User: What is the target, and how does the starting design sit on it?

Target sequence: MEILISSAFVQITFGLNQDCLNIFNNIFVMAAPYSYKQSKDVYKGDVNANTGSINLAWPSVKEGFYIDDDALNLAIHEFSHGILLEHINTTSNSPFFDKRRLKEYNVFAQQKLEKVRAGNNVVFRDYAGTNIMELFAVALETFFEKPSDFATHEPDLYKSICYLLNQNPIKEGSPLIYA

Starting minibinder: RFLIYLFLRADKIVKNADDAIKKDDDDDDDDYEIVAYGINLKKRTLRIIYENKNGKVKEKIYNL

Co-folded model of the target and the binder:
């Protein structure tokens, strides 16, 4: 049984010099979808601000030992939320992301959000149009899953993420490789 | 970079724990499986949660 949590988090942070998440510092990986005691909702992943946790269900664990793109994309999605919320909620002088690079990304991300909502979405899955937080998560999924397609259709947004993460999967490959 | 080493160490411990379960089925009639694990980045701890066929749960905690 291979557990992909290190793959997803390392993938996002590989180019960054960060040594801890101070707020969202608990990561739980479960073999099955889960629910909270007072809810009928079943989750495959979430970020819980009350407990400071990033939680993942790993459905492919139940179906064997192979690693699929959907499981990796889920992990990237939820880690992206946790990391962005960490940055937003940090009051220290050392936020998770460079503030200027994040500001530049947000300009292009807002433009893409408007394109997706208007039905002009080529490279992202439609869920990206839900809100700016979900667009960030979908953008990072797409950045690592199909970087060449991303760069072709959204070159400015792609470049802004390269600067934000200090990575370029087209030139460098992915350290945790979609084989 | 430090987070990378912490996650890689956690991965190795979980894999070794899973391999040990698959080899050690002689004594205990409880076939425990790993059903979850949790990493506390601040405490630098790994918690592995096991469950058997009867729903009995146990856990082990490691320092990272």
């Amino acid at each position: 049984m291979e557990i992909l949590i290190s793959s997803a988090f390392v993938q996002i942070t590989f180019g960054l010099n960060q040594d801890c998440l101070n707020i969202f510092n608990n990561i739980f990986v479960m073999a099955a979808p889960y629910s909270y005691k007072q809810s009928k909702d079943v989750y495959k992943g979430d970020v819980n601000a009350n407990t400071g946790s990033i939680n993942l269900a790993w459905p492919s664990v139940k179906e064997g030992f192979y690693i699929d793109d959907d499981a990796l994309n889920l992990a990237i999605h939820e880690f992206s939320h946790g990391i962005l919320l960490e940055h937003i909620n940090t009051t220290s002088n050392s936020p998770f992301f460079d503030k200027r690079r994040l500001k530049e990304y947000n300009v292009f991300a807002q433009q893409k959000l408007e394109k997706v909502r208007a039905g002009n979405n080529v490279v992202f899955r439609d869920y990206a149009g839900t809100n700016i937080m979900e667009l960030f998560a979908v953008a990072l999924e797409t950045f690592f899953e199909k970087p060449s397609d991303f760069a072709t259709h959204e070159p400015d947004l792609y470049k802004s993420i390269c600067y934000l993460l200090n990575q370029n999967p087209i030139k460098e490959g992915s350290p945790l490789i979609y084989a | 970079r430090f987070l990378i080493y912490l996650f890689l160490r956690a991965d190795k411990i979980v894999k070794n724990a899973d391999d040990a379960i698959k080899k050690d089925d002689d004594d205990d009639d409880d076939d425990y499986e790993i059903v979850a694990y949790g990493i506390n980045l601040k405490k630098r701890t790994l918690r592995i949660i096991y469950e058997n066929k009867n729903g009995k749960v146990k856990e082990k905690i490691y320092n990272l």

Model: The target is a zinc-dependent peptidase from Bacteroidota, or possibly one domain of it. The structures and binding outcomes here all come from prediction, and none is measured.

The binder's first strand runs alongside a target strand, with binder V35, Y37, I39 and L41 making backbone hydrogen bonds to target A31, V29, I27 and N25. On the binder's first helix, L3, I4 and F7 cover a largely hydrophobic patch that includes target F9, V10 and F14. Further along, binder D11 hydrogen-bonds to target S6, and binder K15 forms a salt bridge with target E2. Each design is compared with the template, the best design so far.

User: What does I4T/G38H do?

Model: Predicted binding is much stronger, and this design becomes the template. On the helix, I4 touches target V10 and F14, while the smaller T4 keeps only V10. On the strand, G38 hardly reaches the target, whereas H38 lies against target F28 and hydrogen-bonds to N26. Binder F7 also gains target F79. A ring with polar nitrogens plausibly suits a spot between an aromatic and an amide, but neither swap is tested alone.

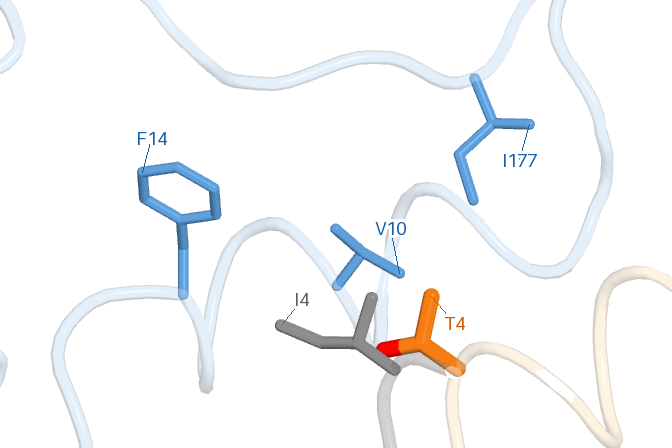
The I4T site with target V10, F14 and I177, showing the old side chain in gray, the new one in orange and target residues in blue. Each close-up shows one of several predicted models, with close polar atoms joined by dashes; the text follows the consensus of the predictions, so the two can differ.

User: And K15I?

Model: It is predicted to be harmful, so the template stands. K15 on the helix pairs with target E2 and touches F65, while I15 finds no lasting partner. The pose shifts, and binder L3 leaves target D19, C20 and L21. A short, uncharged side chain probably cannot replace lysine's reach toward the acid.

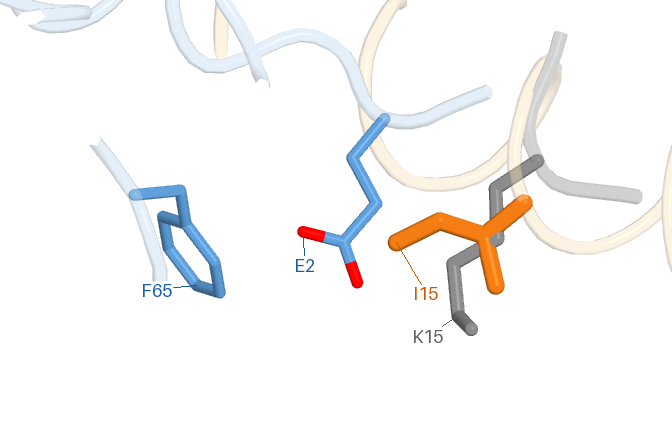
K15I with target E2 and F65.

User: How does H38L/K42N fare?

Model: Predicted binding is weaker, and the pair is dropped. L38 still covers target F28 and touches N26, but cannot make histidine's hydrogen bond. In the loop after the strand, N42 sits closer against target N25 than K42 does. The salt bridge from binder K15 also disappears. The lost bond to N26 may be the cost, though the swaps are not separated.

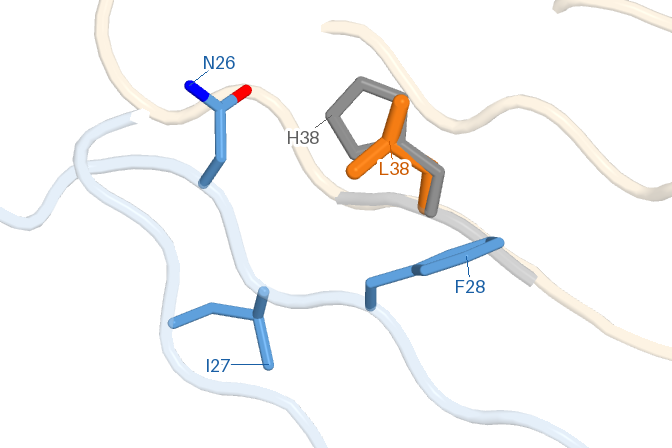
H38L with target N26, I27 and F28.

User: What happens with F7I?

Model: It is predicted to be harmless, with no gain, so the template keeps F7. Isoleucine retains the helix's contacts with target S6, F9 and I27 and gives up F79. This suggests that the position can do without a ring when another hydrophobic side chain fills it.

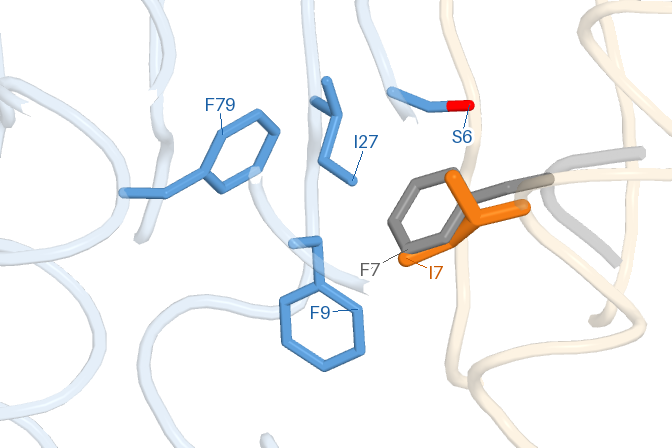
F7I with target S6, F9, I27 and F79.

User: What about D18S/I34K?

Model: The pair is predicted to destabilize the complex greatly and is set aside. Neither D18 nor S18 on the helix holds a target contact. On the strand, I34 rests against target V61, while K34 only skims A31, V61 and K62. The pose moves, pulling binder L3 off target D19, C20 and L21. Trading a hydrophobic contact for a positive charge near target K62 is a plausible but unproven cause.

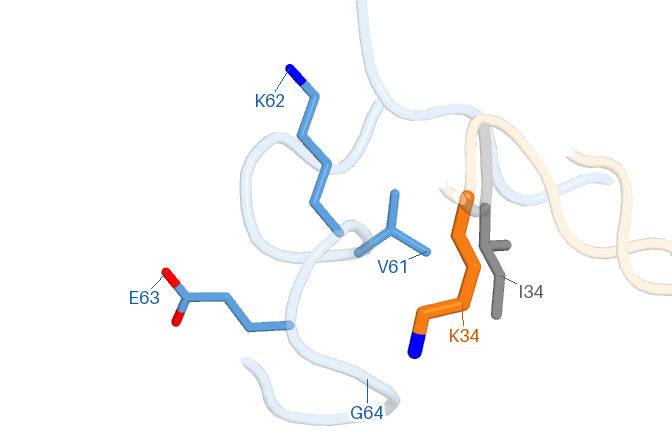
I34K with target V61, K62, E63 and G64.

User: What does L41T change?

Model: Predicted binding is about the same, and the template is unchanged. L41, in the loop after the strand, nestles against target L21 and N25. T41 keeps the backbone bond to N25 and adds hydrogen bonds from its hydroxyl to the backbone of both residues. These may offset the lost hydrophobic contact.

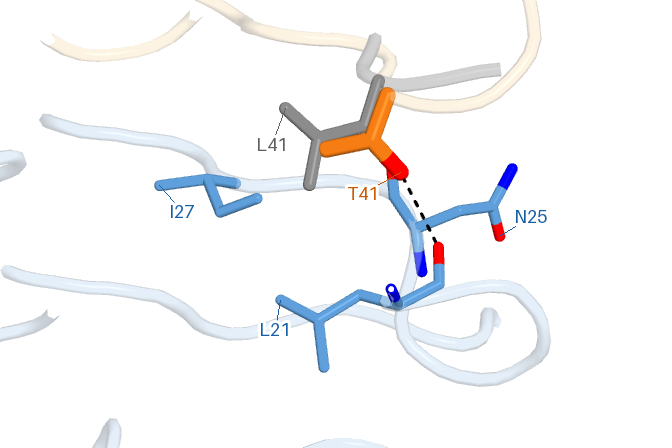
L41T with target L21, N25 and I27.

User: And I39E?

Model: It is predicted to be very harmful and is not kept. I39 on the strand meets target I27 through both backbone and side chain. E39 retains only the backbone bond, and the binder adopts a different pose. Burying a carboxylate beside a hydrophobic residue is costly, which likely explains the result.

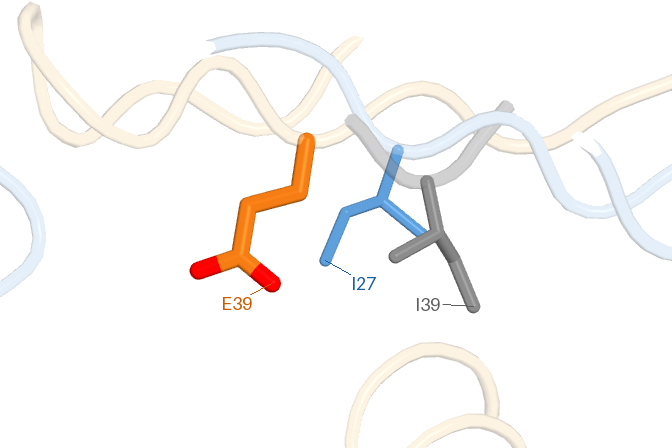
I39E with target I27, the old binder overlaid on the new pose.

User: How does L3T do?

Model: This swap is predicted to stabilize the complex and joins the template. Near the start of the helix, L3 touches target F9, D19, C20 and L21. T3 keeps F9, D19 and the bond from its own backbone to D19, and adds a hydrogen bond to that residue's backbone. A small hydroxyl side chain seems to suit this polar rim. Binder K15 loses target E2 and F65, so that salt bridge appears dispensable here.

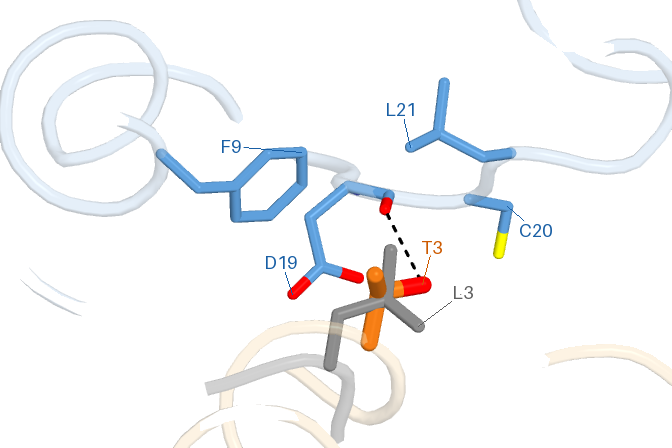
L3T with target F9, D19, C20 and L21.

User: What comes of L8Q/D11R?

Model: Predicted binding is far weaker, so both helix swaps are discarded. L8 leans on target S6, but Q8 has no settled contact. D11 hydrogen-bonds to the side chain and backbone of S6, whereas R11 just brushes target E2. Arginine cannot accept hydrogen bonds as a carboxylate does, which may matter, as may the missing leucine.

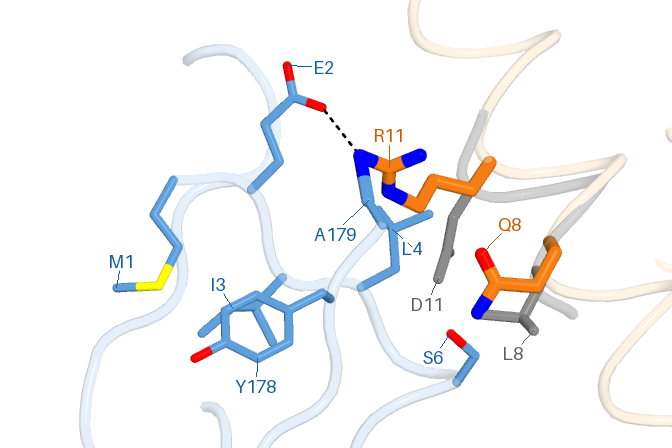
L8Q/D11R with target residues including E2, I3, L4 and S6.

User: And D11R/Y37R?

Model: This pair is predicted to be strongly destabilizing, and the template stays. R11 touches target E2 and I3 but lacks the bonds to S6. On the strand, R37 keeps tyrosine's backbone bond and contact with target V29, loses V61 and forms a salt bridge with E2. Both R11 designs forfeit the S6 bonds, which suggests those bonds matter, though each carries another swap.

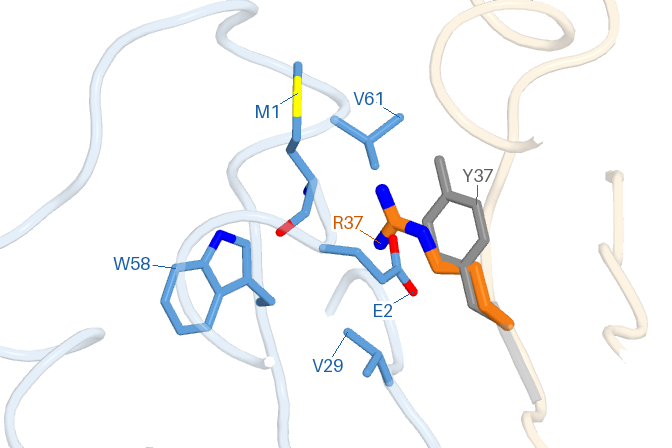
Y37R with target M1, E2, V29, W58 and V61.

User: What does N40H/L41Y do?

Model: It is predicted to be very harmful and goes no further. N40, at the end of the strand, hydrogen-bonds to target N26, while H40 only grazes N25 and N26. Y41 keeps leucine's backbone bond and its contacts with target L21 and N25, trading I27 for C20. The lost bond or the bulkier ring could be responsible.

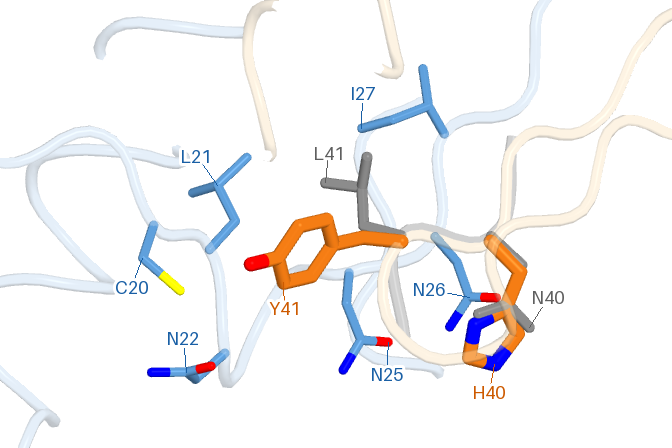
N40H/L41Y with target C20, L21, N22, N25, N26 and I27.

User: How about F7I/D11E?

Model: Predicted binding is stronger, and both swaps enter the template. I7 keeps target I5, S6, F9 and I27 while giving up F79. E11 preserves aspartate's bonds to S6, adds one to the backbone of target I5, and lies against I3 and I5. The longer acid seems to reach the start of the target helix better. F7I alone makes no difference on an earlier template, which points toward E11, although the two could cooperate.

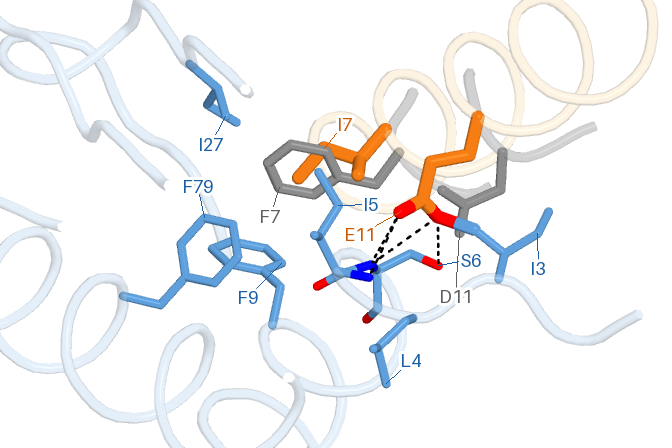
F7I/D11E with target I3, L4, I5, S6, F9, I27 and F79.

User: And I48V?

Model: Predicted binding is essentially unchanged, and I48 stays. The position is on the binder's second strand, where neither residue engages the target, so removing a methyl group probably matters little.

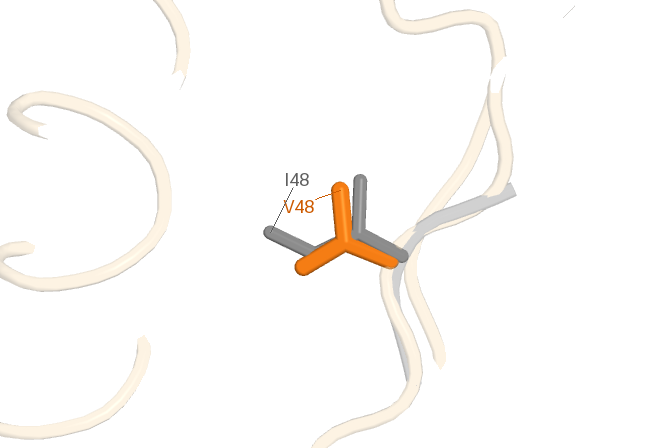
I48V, with no target residue near enough to draw.

User: What is the result of K12F/L41Y?

Model: The pair is predicted to destabilize the complex severely and is left out. Neither K12 nor F12 on the helix has a stable target contact. Y41 keeps leucine's contacts with target L21 and N25 and adds I27, while binder I7 loses target I5. These contacts do not explain so large a drop. Both Y41 designs fare poorly, hinting that the ring is too bulky, but neither isolates it.

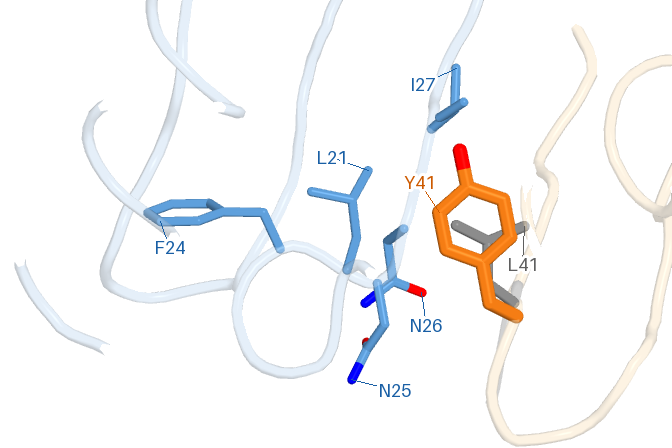
L41Y with target L21, F24, N25, N26 and I27.

User: What about D18E/N40D?

Model: It is predicted to be harmless but brings no benefit, so the template holds. On the helix, D18 and E18 both make only glancing contact near target V61. D40 loses asparagine's hydrogen bond to target N26. That bond therefore looks optional, and its loss alone is unlikely to explain the N40H/L41Y result.

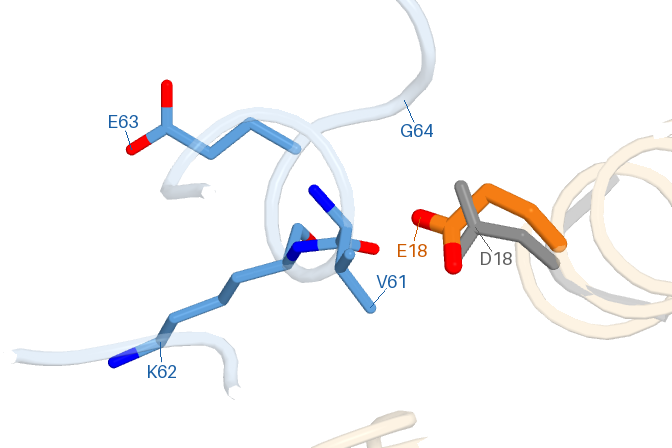
D18E with target V61, K62, E63 and G64.

User: And V35I?

Model: Predicted binding stays about level, and V35 remains. Both residues bond to target A31 through the strand's backbone, which an extra methyl group would not be expected to disturb.

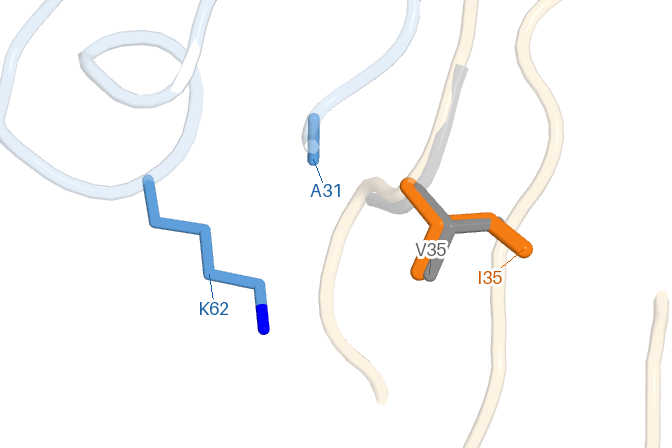
V35I with target A31 and K62.

User: How does A36M/E59S fare?

Model: The pair is predicted to be neutral and is not carried forward. A36 on the first strand touches target M30, and the longer M36 also reaches F28, without evident reward. On the third strand, neither E59 nor S59 holds on to the target.

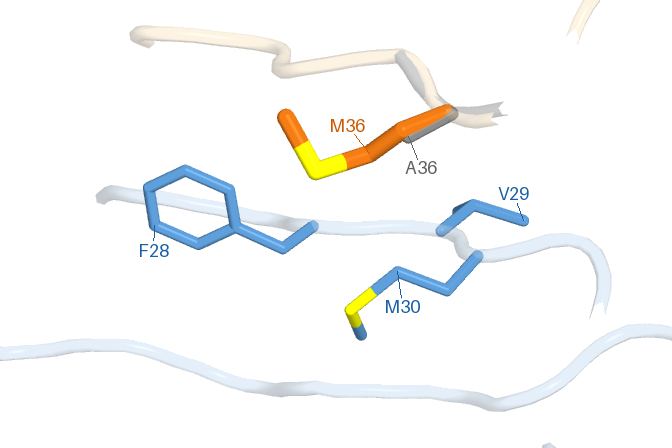
A36M with target F28, V29 and M30.

User: What does V14A/D18E do?

Model: It leaves predicted binding much as it is, and the template stands. Neither V14 nor A14 has a persistent target contact in this pose, and E18 loses aspartate's faint touch on target V61 and G64. Both helix positions appear peripheral.

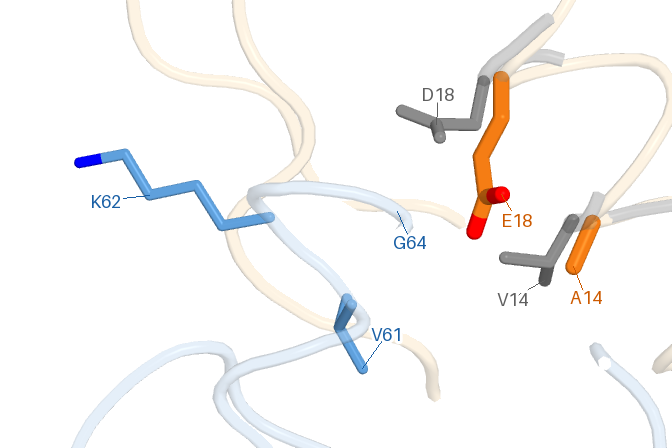
V14A/D18E with target V61, K62 and G64.

User: Which design is best overall?

Model: It is the template carrying L3T/I4T/F7I/D11E/G38H. Its predicted binding is much stronger than the starting design's, and its interface is modelled with confidence.

Final sequence: RFTTYLILRAEKIVKNADDAIKKDDDDDDDDYEIVAYHINLKKRTLRIIYENKNGKVKEKIYNL

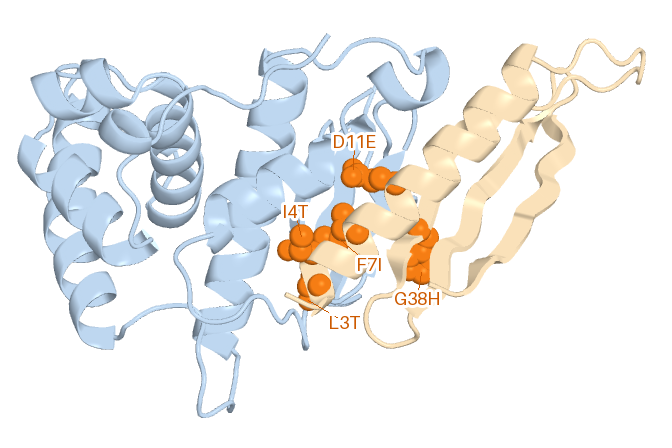
The whole final complex, with the target in pale blue, the binder in pale orange and the side chains that differ from the start as orange spheres.

User: What does this target want from a binder?

Model: The predictions favor a strand paired with the target's backbone from N25 to A31, with a helix alongside. On the binder's strand, they favor hydrophobic I39 against target I27, and H38, which both covers target F28 and bonds to N26. The best design also keeps Y37 against target V29. Leucine and threonine both serve at binder position 41.

On the binder's helix, they favor threonine at position 3, and in the final model both T3 and T4 hydrogen-bond to target D19. Position 7 takes a hydrophobic side chain, phenylalanine or isoleucine, against target F9 and I27. Position 11 suits an acid that bonds to target S6, with glutamate in the best design. Binder positions 14, 18, 35, 36, 48 and 59 tolerate modest changes.

The clearest swaps to avoid are I39E and K15I, each predicted to weaken binding alone. D11R, L41Y, I34K and H38L also look unfavorable, with less certainty because each comes with another swap.